Substitutions in a minibinder against the anti-CBASS protein Acb1

The starting design is a 63-residue minibinder that lays two helices against a mostly helical surface of Acb1. All structures and binding outcomes here come from computation, and none has been measured in an experiment.

Target sequence: MKGQGYCELQVDLSSGLKISKAIGNIADDCGGAIPANKLHATIMYDVRNPDIFPPKSNAVYNAKVIGIKTLGKPGDKWYACALELNCPEIHARHKELVKAGYVHSYDDLLLHVSLSYGEATSVIAPQLEQMFAEGKLPETITLCNETWDTLED

Starting design: QSEEERRRRDRDAVADFMTEIRKRSRNGNDGLFPRLAELFEREMGKVSNRETLARMKKIAAAA

In silico complex, binder last:
Amino acid sequence: MKGQGYCELQVDLSSGLKISKAIGNIADDCGGAIPANKLHATIMYDVRNPDIFPPKSNAVYNAKVIGIKTLGKPGDKWYACALELNCPEIHARHKELVKAGYVHSYDDLLLHVSLSYGEATSVIAPQLEQMFAEGKLPETITLCNETWDTLED
Amino acid sequence: QSEEERRRRDRDAVADFMTEIRKRSRNGNDGLFPRLAELFEREMGKVSNRETLARMKKIAAAA
């Protein structure tokens, strides 16, 4: 079995539908919206794909939505607008993985759920930031179903 | 095995249906998407996603 350097948590469908309800047509109008059942948060991204194979966690996490982030820049294939999250328990899991030997490709874990990909991110992000400031986005979302995969690059 | 895959298919069927409701709501402005999302939240964990979807379809057909 090949090593797996990629780990994500799934946004549960109820939280995904709450997000979709709150943002309405903003992301859909721009053509890059991620479907409610495909929303996820990366918790490990180790391009080495090390042969570690940690025990799978069945934990369910409730994460606080703390802001909106723009990821990447125009022209990147993953240029995106995301919810930024805080969840000490998820950061603790990330640290367990680092202690087990994983090397995250970025200095710190930025815990986030991308909502939309595409060049329209520059238009969408300010609208989502306004919604966050007005208290119109869900305050918490549920993350679960830890899943591992092999990075192909 | 097959039960986990069936639960995943049922979850995805709900998501697919809600995508279609979103398209309908854009054209009709009928408030159906928020109403069905609230139903799903209320019924989650009490009944199967298959049963919840059937209820959602009934509500959508009556609207």
């Amino acid at each position: 079995m090949k090593g797996q350097g990629y780990c994500e948590l799934q946004v549960d469908l109820s939280s995904g539908l709450k997000i979709s309800k709150a943002i309405g047509n903003i992301a859909d109008d721009c053509g890059g919206a991620i479907p409610a059942n495909k929303l996820h948060a990366t918790i490990m991204y180790d391009v080495r794909n090390p042969d570690i194979f940690p025990p799978k966690s069945n934990a369910v996490y409730n994460a606080k939505v703390i802001g909106i982030k723009t990821l990447g820049k125009p022209g990147d294939k993953w240029y995106a607008c995301a919810l930024e999250l805080n969840c000490p328990e998820i950061h603790a899991r990330h640290k367990e993985l680092v202690k087990a030997g994983y090397v995250h490709s970025y200095d710190d874990l930025l815990l986030h759920v991308s909502l939309s990909y595409g060049e329209a991110t520059s238009v969408i992000a300010p609208q989502l930031e306004q919604m966050f400031a007005e208290g119109k986005l869900p305050e918490t979302i549920t993350l679960c179903n830890e899943t591992w995969d092999t990075l192909e690059d | 095995q097959s039960e986990e895959e069936r639960r995943r298919r049922d979850r995805d069927a709900v998501a697919d249906f809600m995508t279609e409701i979103r398209k309908r709501s854009r054209n009709g402005n009928d408030g159906l998407f928020p109403r069905l999302a609230e139903l799903f939240e209320r019924e989650m964990g009490k009944v199967s996603n298959r049963e919840t979807l059937a209820r959602m379809k009934k509500i959508a057909a009556a609207a």

The binder's Val14, Met18 and Phe40 cover a hydrophobic patch formed by the target's Leu13 and Leu17. Around it, binder arginines pair with target Asp28 and Asp29, and binder glutamates with target Lys18 and Lys21. Each design is made from, and compared with, the parent sequence, meaning the best so far.

Problem. Binder Asp12 hydrogen-bonds to target Asn37, and binder Met18 rests on target Leu17. How does predicted binding shift, if at all, with Asp12→Ser + Met18→Trp?

Solution. It shifts downward, and the starting design remains the parent sequence. No reliable binding arrangement emerges. Serine may be too short for the hydrogen bond, or tryptophan too bulky for the space methionine fills.

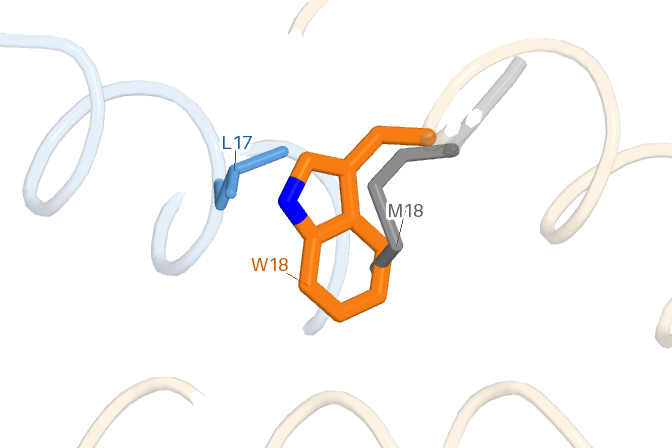
Met18→Trp is overlaid on the parent's pose beside target Leu17, with the old side chain gray, the new one orange and the target blue. Dashes in these pictures mark polar contacts in a single prediction; the text follows the consensus of the predictions, so the two can differ.

Problem. Binder Arg22 forms a salt bridge with target Asp28 and a hydrogen bond to the backbone of target Ser20. Binder Phe40 covers target Leu13, Ser14 and Leu17. Would Arg22→Lys + Phe40→Ile strengthen the grip?

Solution. No, the predicted grip weakens, and the binder's placement becomes uncertain. Lysine has less capacity than arginine to bridge separate partners, and isoleucine covers less surface than a ring. Either could matter.

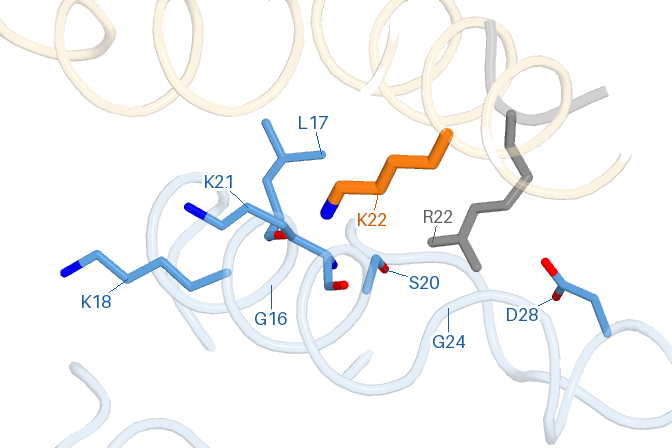
Arg22→Lys is overlaid on the parent's pose near target Ser20, Gly24 and Asp28.

Problem. Binder Val14 touches target Leu13, and binder Ala15 touches target Asn37. Briefly: Val14→Ala + Ala15→Gly and binding?

Solution. The pair impairs predicted binding, leaving no dependable structure to inspect. Both substitutions remove nonpolar surface, and glycine may also loosen the first helix.

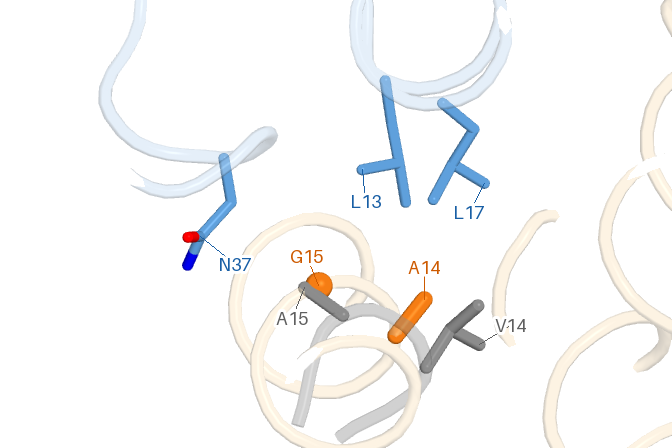
Val14→Ala + Ala15→Gly is shown with target Leu13, Leu17 and Asn37.

Problem. Binder Asp12 hydrogen-bonds to target Asn37, while binder Glu38 pairs with target Lys21. Which way, if any, does Asp12→Ser + Glu38→Trp move binding?

Solution. Predicted binding moves downward, and the new contacts cannot be assigned. Removing both carboxylates plausibly costs polar interactions on both helices, though their separate effects are unknown.

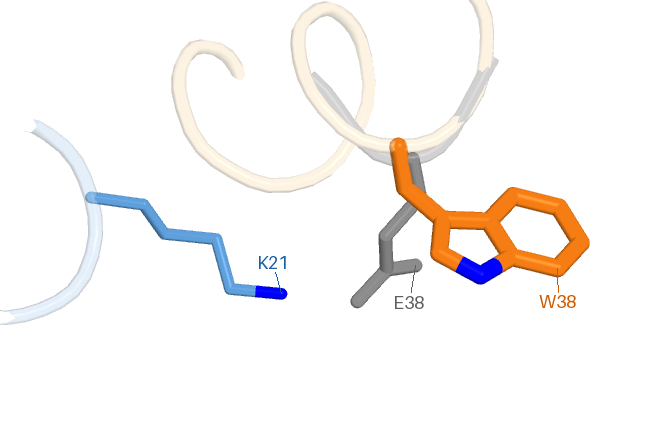
Glu38→Trp is overlaid on the parent's pose beside target Lys21.

Problem. Binder Arg11 lies against target Leu13, and binder Glu38 forms a salt bridge with target Lys21. Would Arg11→Lys + Glu38→Phe tighten the binder's hold?

Solution. No, the modelled hold loosens, with no clear docking position. Lysine may pack differently from arginine, and phenylalanine cannot form a salt bridge.

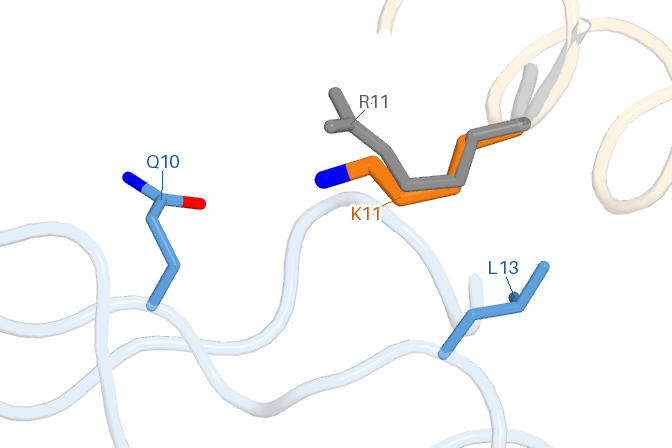
Arg11→Lys is shown with target Gln10 and Leu13.

Problem. In the binder's loop, Arg26 touches target Asn25 and pairs with target Asp29. On its second helix, Glu41 pairs with target Lys18. In brief, what does Arg26→Met + Glu41→Leu do?

Solution. It impairs computed binding, and the complex is poorly defined. The likely cost is that nonpolar side chains replace the partners of charged target residues.

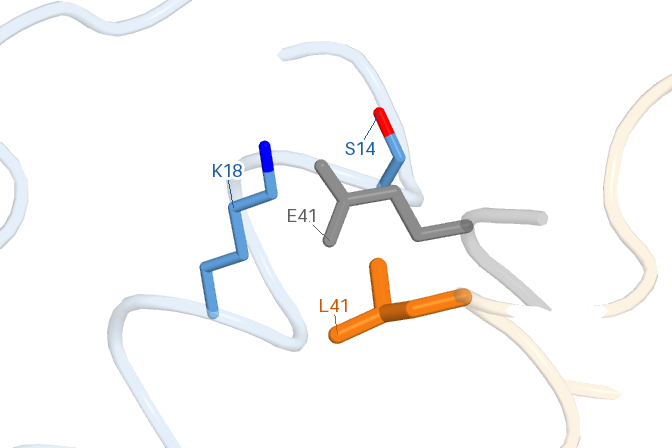
Glu41→Leu is shown with target Ser14 and Lys18.

Problem. Binder Met18 contacts target Leu17, and binder Arg22 links target Ser20 and Asp28. Does binding shift with Met18→Leu + Arg22→Lys?

Solution. It is predicted to shift downward, without a trustworthy pose. The substitutions preserve hydrophobicity and charge respectively, which suggests that shape or hydrogen-bonding geometry matters at one or both positions.

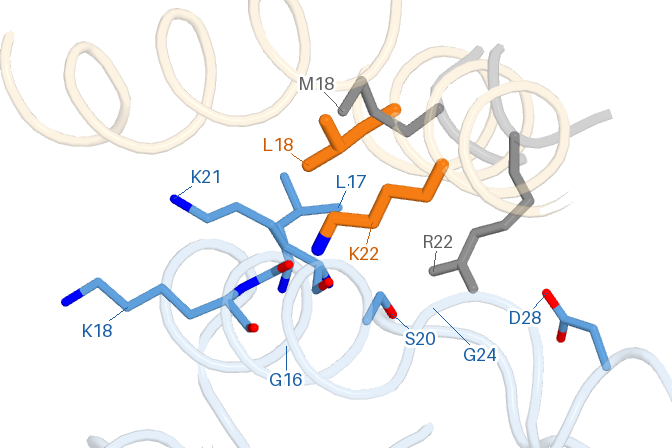
Met18→Leu + Arg22→Lys is overlaid on the parent's pose near target Leu17, Ser20 and Asp28.

Problem. Binder Arg22 reaches target Ser20 and Asp28, while Met44, in a binder loop, leans on target Ser14. Would Arg22→Val + Met44→Lys strengthen binding?

Solution. No, it weakens predicted binding, and where the binder sits is unclear. Valine has neither arginine's reach nor its charge, although the new lysine could also contribute.

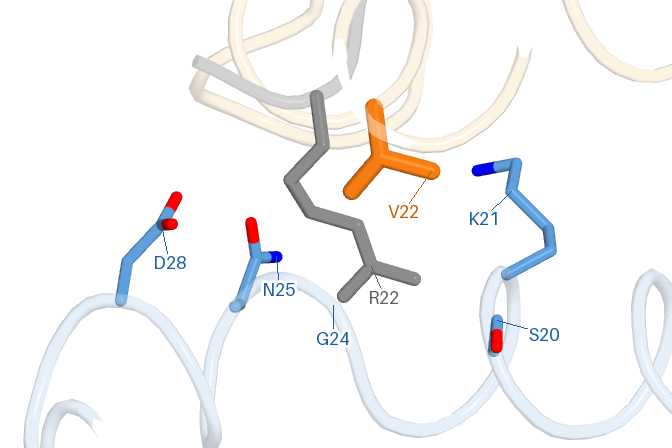
Arg22→Val is shown with target Ser20, Asn25 and Asp28.

Problem. Binder Asp12, on the first helix, hydrogen-bonds to Asn37 in a target loop. Briefly: Asp12→Asn alone and binding?

Solution. It impairs predicted binding and yields no reliable contacts. Asparagine is similar in size and can still form hydrogen bonds, so the carboxylate's charge or strength as an acceptor probably matters.

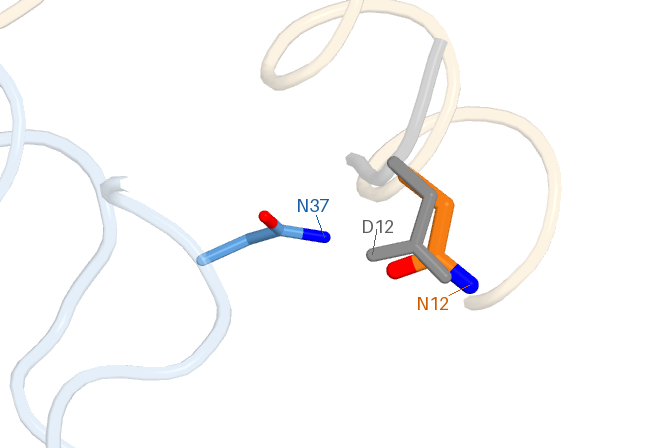
Asp12→Asn is overlaid on the parent's pose beside target Asn37.

Problem. Binder Phe33, on the second helix, lies across target Ser20 and Lys21. How does binding respond, if at all, to Phe33→Leu?

Solution. Computed binding falls, and the binder cannot be placed with confidence. Hydrophobicity alone seems insufficient here, perhaps because a broad, flat ring covers this stretch of target helix better.

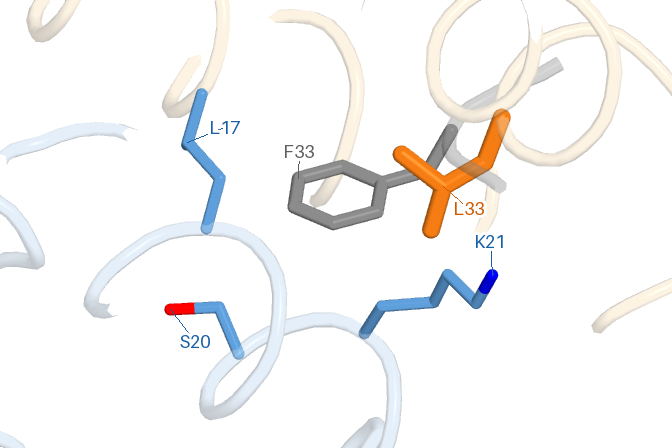
Phe33→Leu is overlaid on the parent's pose near target Leu17, Ser20 and Lys21.

Problem. Binder Lys23, on the first helix, has no lasting target contact, while binder Arg26 meets target Asn25 and Asp29. Would Lys23→Arg + Arg26→Glu firm up the grip?

Solution. No, the expected grip is weaker and the geometry unresolved. Glutamate at binder position 26 would probably repel the target's aspartates, but this design does not isolate that effect.

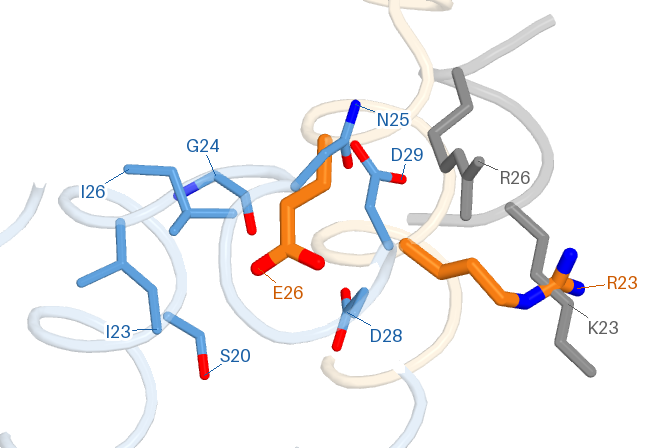
Lys23→Arg + Arg26→Glu is overlaid on the parent's pose near target Asn25, Asp28 and Asp29.

Problem. Asp30, in the binder's loop, makes no consistent target contact, and binder Glu38 pairs with target Lys21. In short, what is the effect of Asp30→Ser + Glu38→Asp?

Solution. It improves predicted binding, and both substitutions enter the parent sequence. Binder Asp38 keeps the salt bridge and binder Ser30 still has no regular partner, so the contacts do not explain the gain.

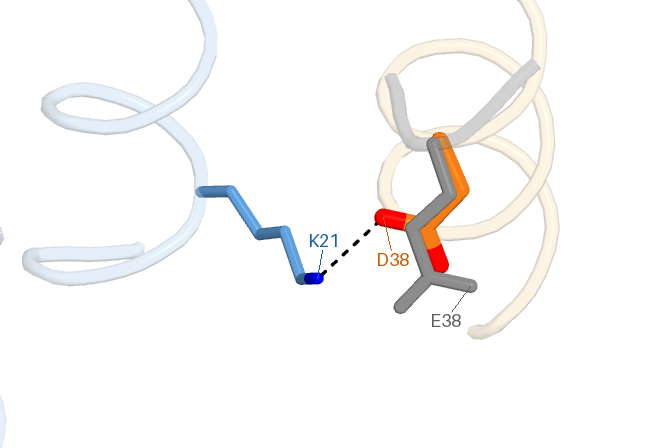
Glu38→Asp is shown with target Lys21.

Problem. Binder Arg26 now pairs with target Asp28 and Asp29, and binder Glu41 with target Lys18. How does binding shift, if at all, with Arg26→Tyr + Glu41→Trp?

Solution. It shifts sharply downward in the prediction, so neither substitution is kept. No convincing complex forms, probably because bulky, neutral rings cannot replace the salt bridges.

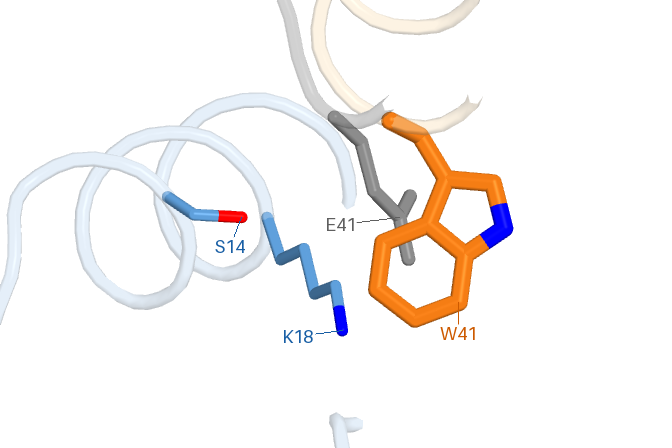
Glu41→Trp is overlaid on the parent's pose near target Ser14 and Lys18.

Problem. Binder Ala37, on the second helix, only grazes target Leu17 and Lys21. Would Ala37→Leu strengthen the grip?

Solution. Yes, it greatly strengthens predicted binding and joins the parent sequence. The leucine nestles against target Leu17 and Lys18, apparently filling space that alanine leaves empty. Elsewhere, binder Arg11 gains contact with target Gln10 and Asn37, and binder Arg22 with target Asn25. The gain comes despite losses: target Ser20 gives up its backbone hydrogen bond with binder Arg22 and its contact with binder Phe33, and binder Asp38 no longer pairs with target Lys21.

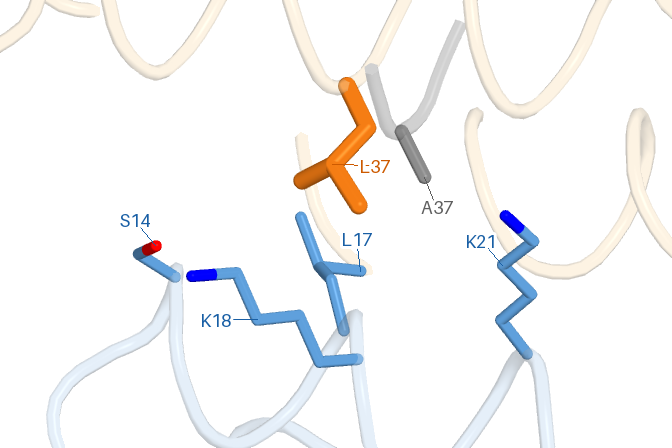
Ala37→Leu is shown with target Ser14, Leu17, Lys18 and Lys21.

Problem. Binder Asp38 now lacks a steady partner on the target. Briefly: Asp38→Glu and binding?

Solution. There is essentially no predicted effect, and the parent sequence keeps aspartate. Glutamate finds no lasting contact either, suggesting that the length of this acidic side chain matters little once binder Leu37 is present.

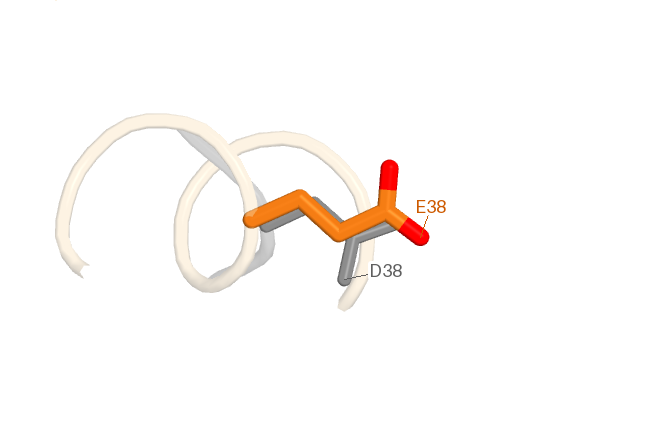
Asp38→Glu is shown with no target residue near enough to draw.

Problem. Binder Asp12 hydrogen-bonds to target Asn37, and binder Leu37 sits against target Leu17 and Lys18. Does binding move with Asp12→Tyr + Leu37→Trp?

Solution. Predicted binding drops steeply, with no credible pose, and the design is set aside. Tryptophan may overfill a space that suits leucine better than alanine, while tyrosine removes a carboxylate that appears useful.

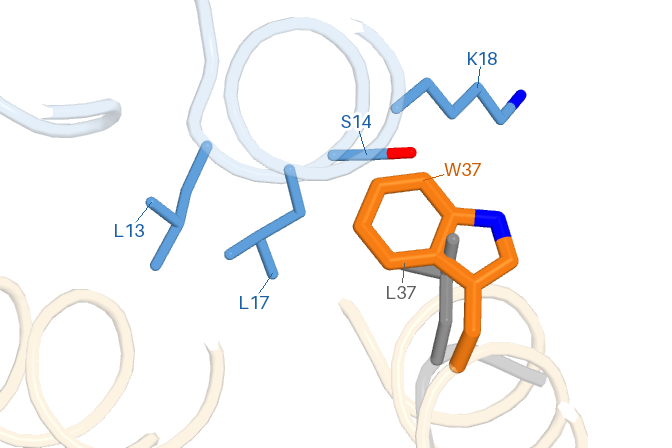
Leu37→Trp is overlaid on the parent's pose near target Leu13, Ser14, Leu17 and Lys18.

Problem. The parent sequence retains the hydrogen bond between binder Asp12 and target Asn37. Would Asp12→Lys tighten the hold?

Solution. No, the modelled hold weakens, and aspartate stays. Lysine touches target Asn37 without the hydrogen bond. Binder Arg22 also loses its contacts with target Asn25, while binder Lys23 comes against target Asp28. As with asparagine, the result suggests that this position favors a negatively charged acceptor.

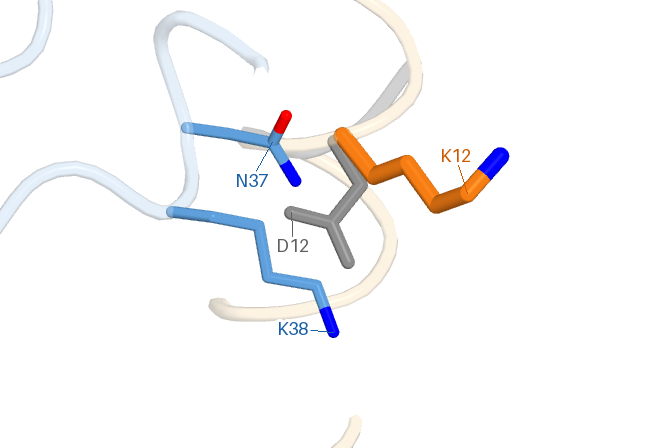
Asp12→Lys is shown with target Asn37 and Lys38.

Problem. Binder Lys23 only brushes target Asp28, and binder Pro34, on the second helix, now scarcely reaches target Lys21. In brief, what does Lys23→Arg + Pro34→Asp do?

Solution. It improves predicted binding, and both substitutions are carried forward. Binder Arg23 forms a salt bridge with target Asp28, and binder Asp34 with target Lys21, although binder Arg22 loses its packing against target Asn25. Better charge pairing is the likely reason, but neither substitution can be credited alone. The earlier design containing Lys23→Arg may have been held back by its accompanying charge reversal.

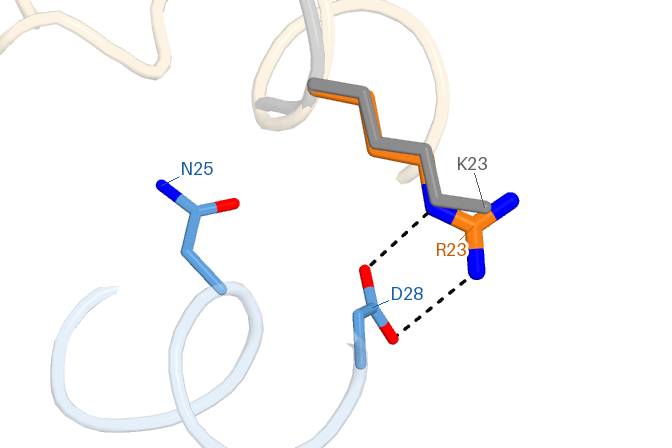
Lys23→Arg is shown with target Asn25 and Asp28.

Problem. Binder Phe40 rests on target Leu13 and Ser14, while Val47, in a binder loop, has no persistent target contact. How does binding shift, if at all, with Phe40→Val + Val47→Pro?

Solution. Predicted binding shifts far downward, and the parent sequence stands. Binder Val40 touches target Leu13, Ser14 and Leu17, and binder Met44 gains contact with the target's Asp12, so the contacts alone do not explain the drop. Valine may bury less surface than phenylalanine, or proline may distort the loop.

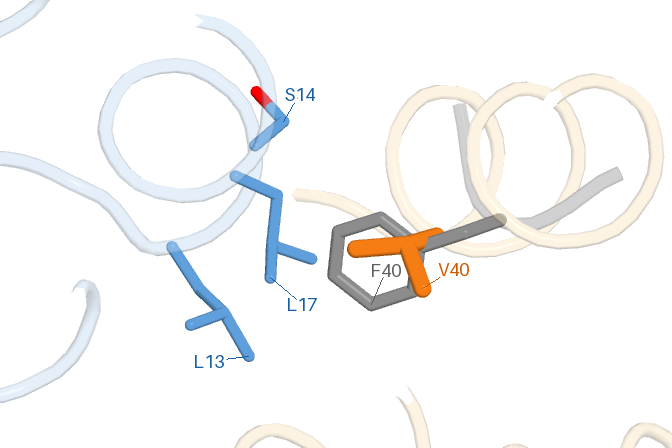
Phe40→Val is shown with target Leu13, Ser14 and Leu17.

The best design overall carries Lys23→Arg + Asp30→Ser + Pro34→Asp + Ala37→Leu + Glu38→Asp. It is predicted to bind far better than the starting design, with a confidently modelled interface.

Final sequence: QSEEERRRRDRDAVADFMTEIRRRSRNGNSGLFDRLLDLFEREMGKVSNRETLARMKKIAAAA

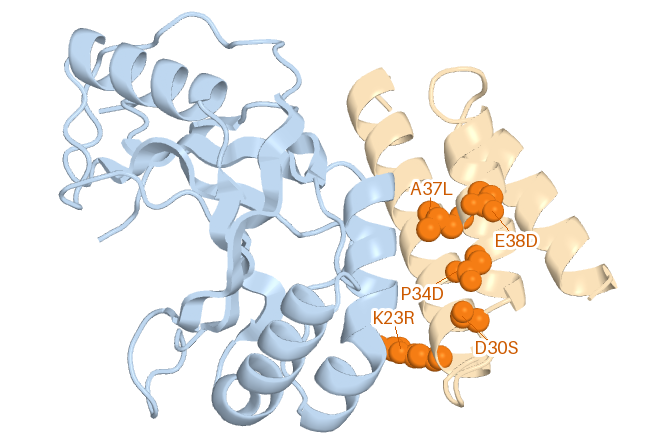
The whole final complex is shown with the target pale blue, the binder pale orange and the side chains that differ from the start as orange spheres.

Against Acb1, the predictions favor closely fitted hydrophobic cover over target Leu13 and Leu17, supplied by binder Val14, Ala15, Met18, Phe33, Leu37 and Phe40, with binder Met44 alongside on target Ser14. The clearest evidence is at binder position 37, where leucine does much better than alanine, and position 33, where phenylalanine does better than leucine.

Around this patch, the predictions favor complementary polar groups. Arginines at binder positions 22, 23 and 26 face target Asp28 and Asp29, while acidic residues at binder positions 34 and 41 meet target Lys21 and Lys18. Binder Asp12 hydrogen-bonds to target Asn37, and binder Arg11 to the backbone of target Val11 and Asn37. Binder position 38 accepts either acidic residue once Leu37 is in place.

The predictions disfavor replacing the carboxylate at binder position 12. Less certainly, because the evidence comes from paired substitutions, they also disfavor shrinking the binder's hydrophobic side chains, crowding its positions 18 or 37 with tryptophan, replacing its Arg22 even with lysine, and removing the charges at its positions 26 and 41.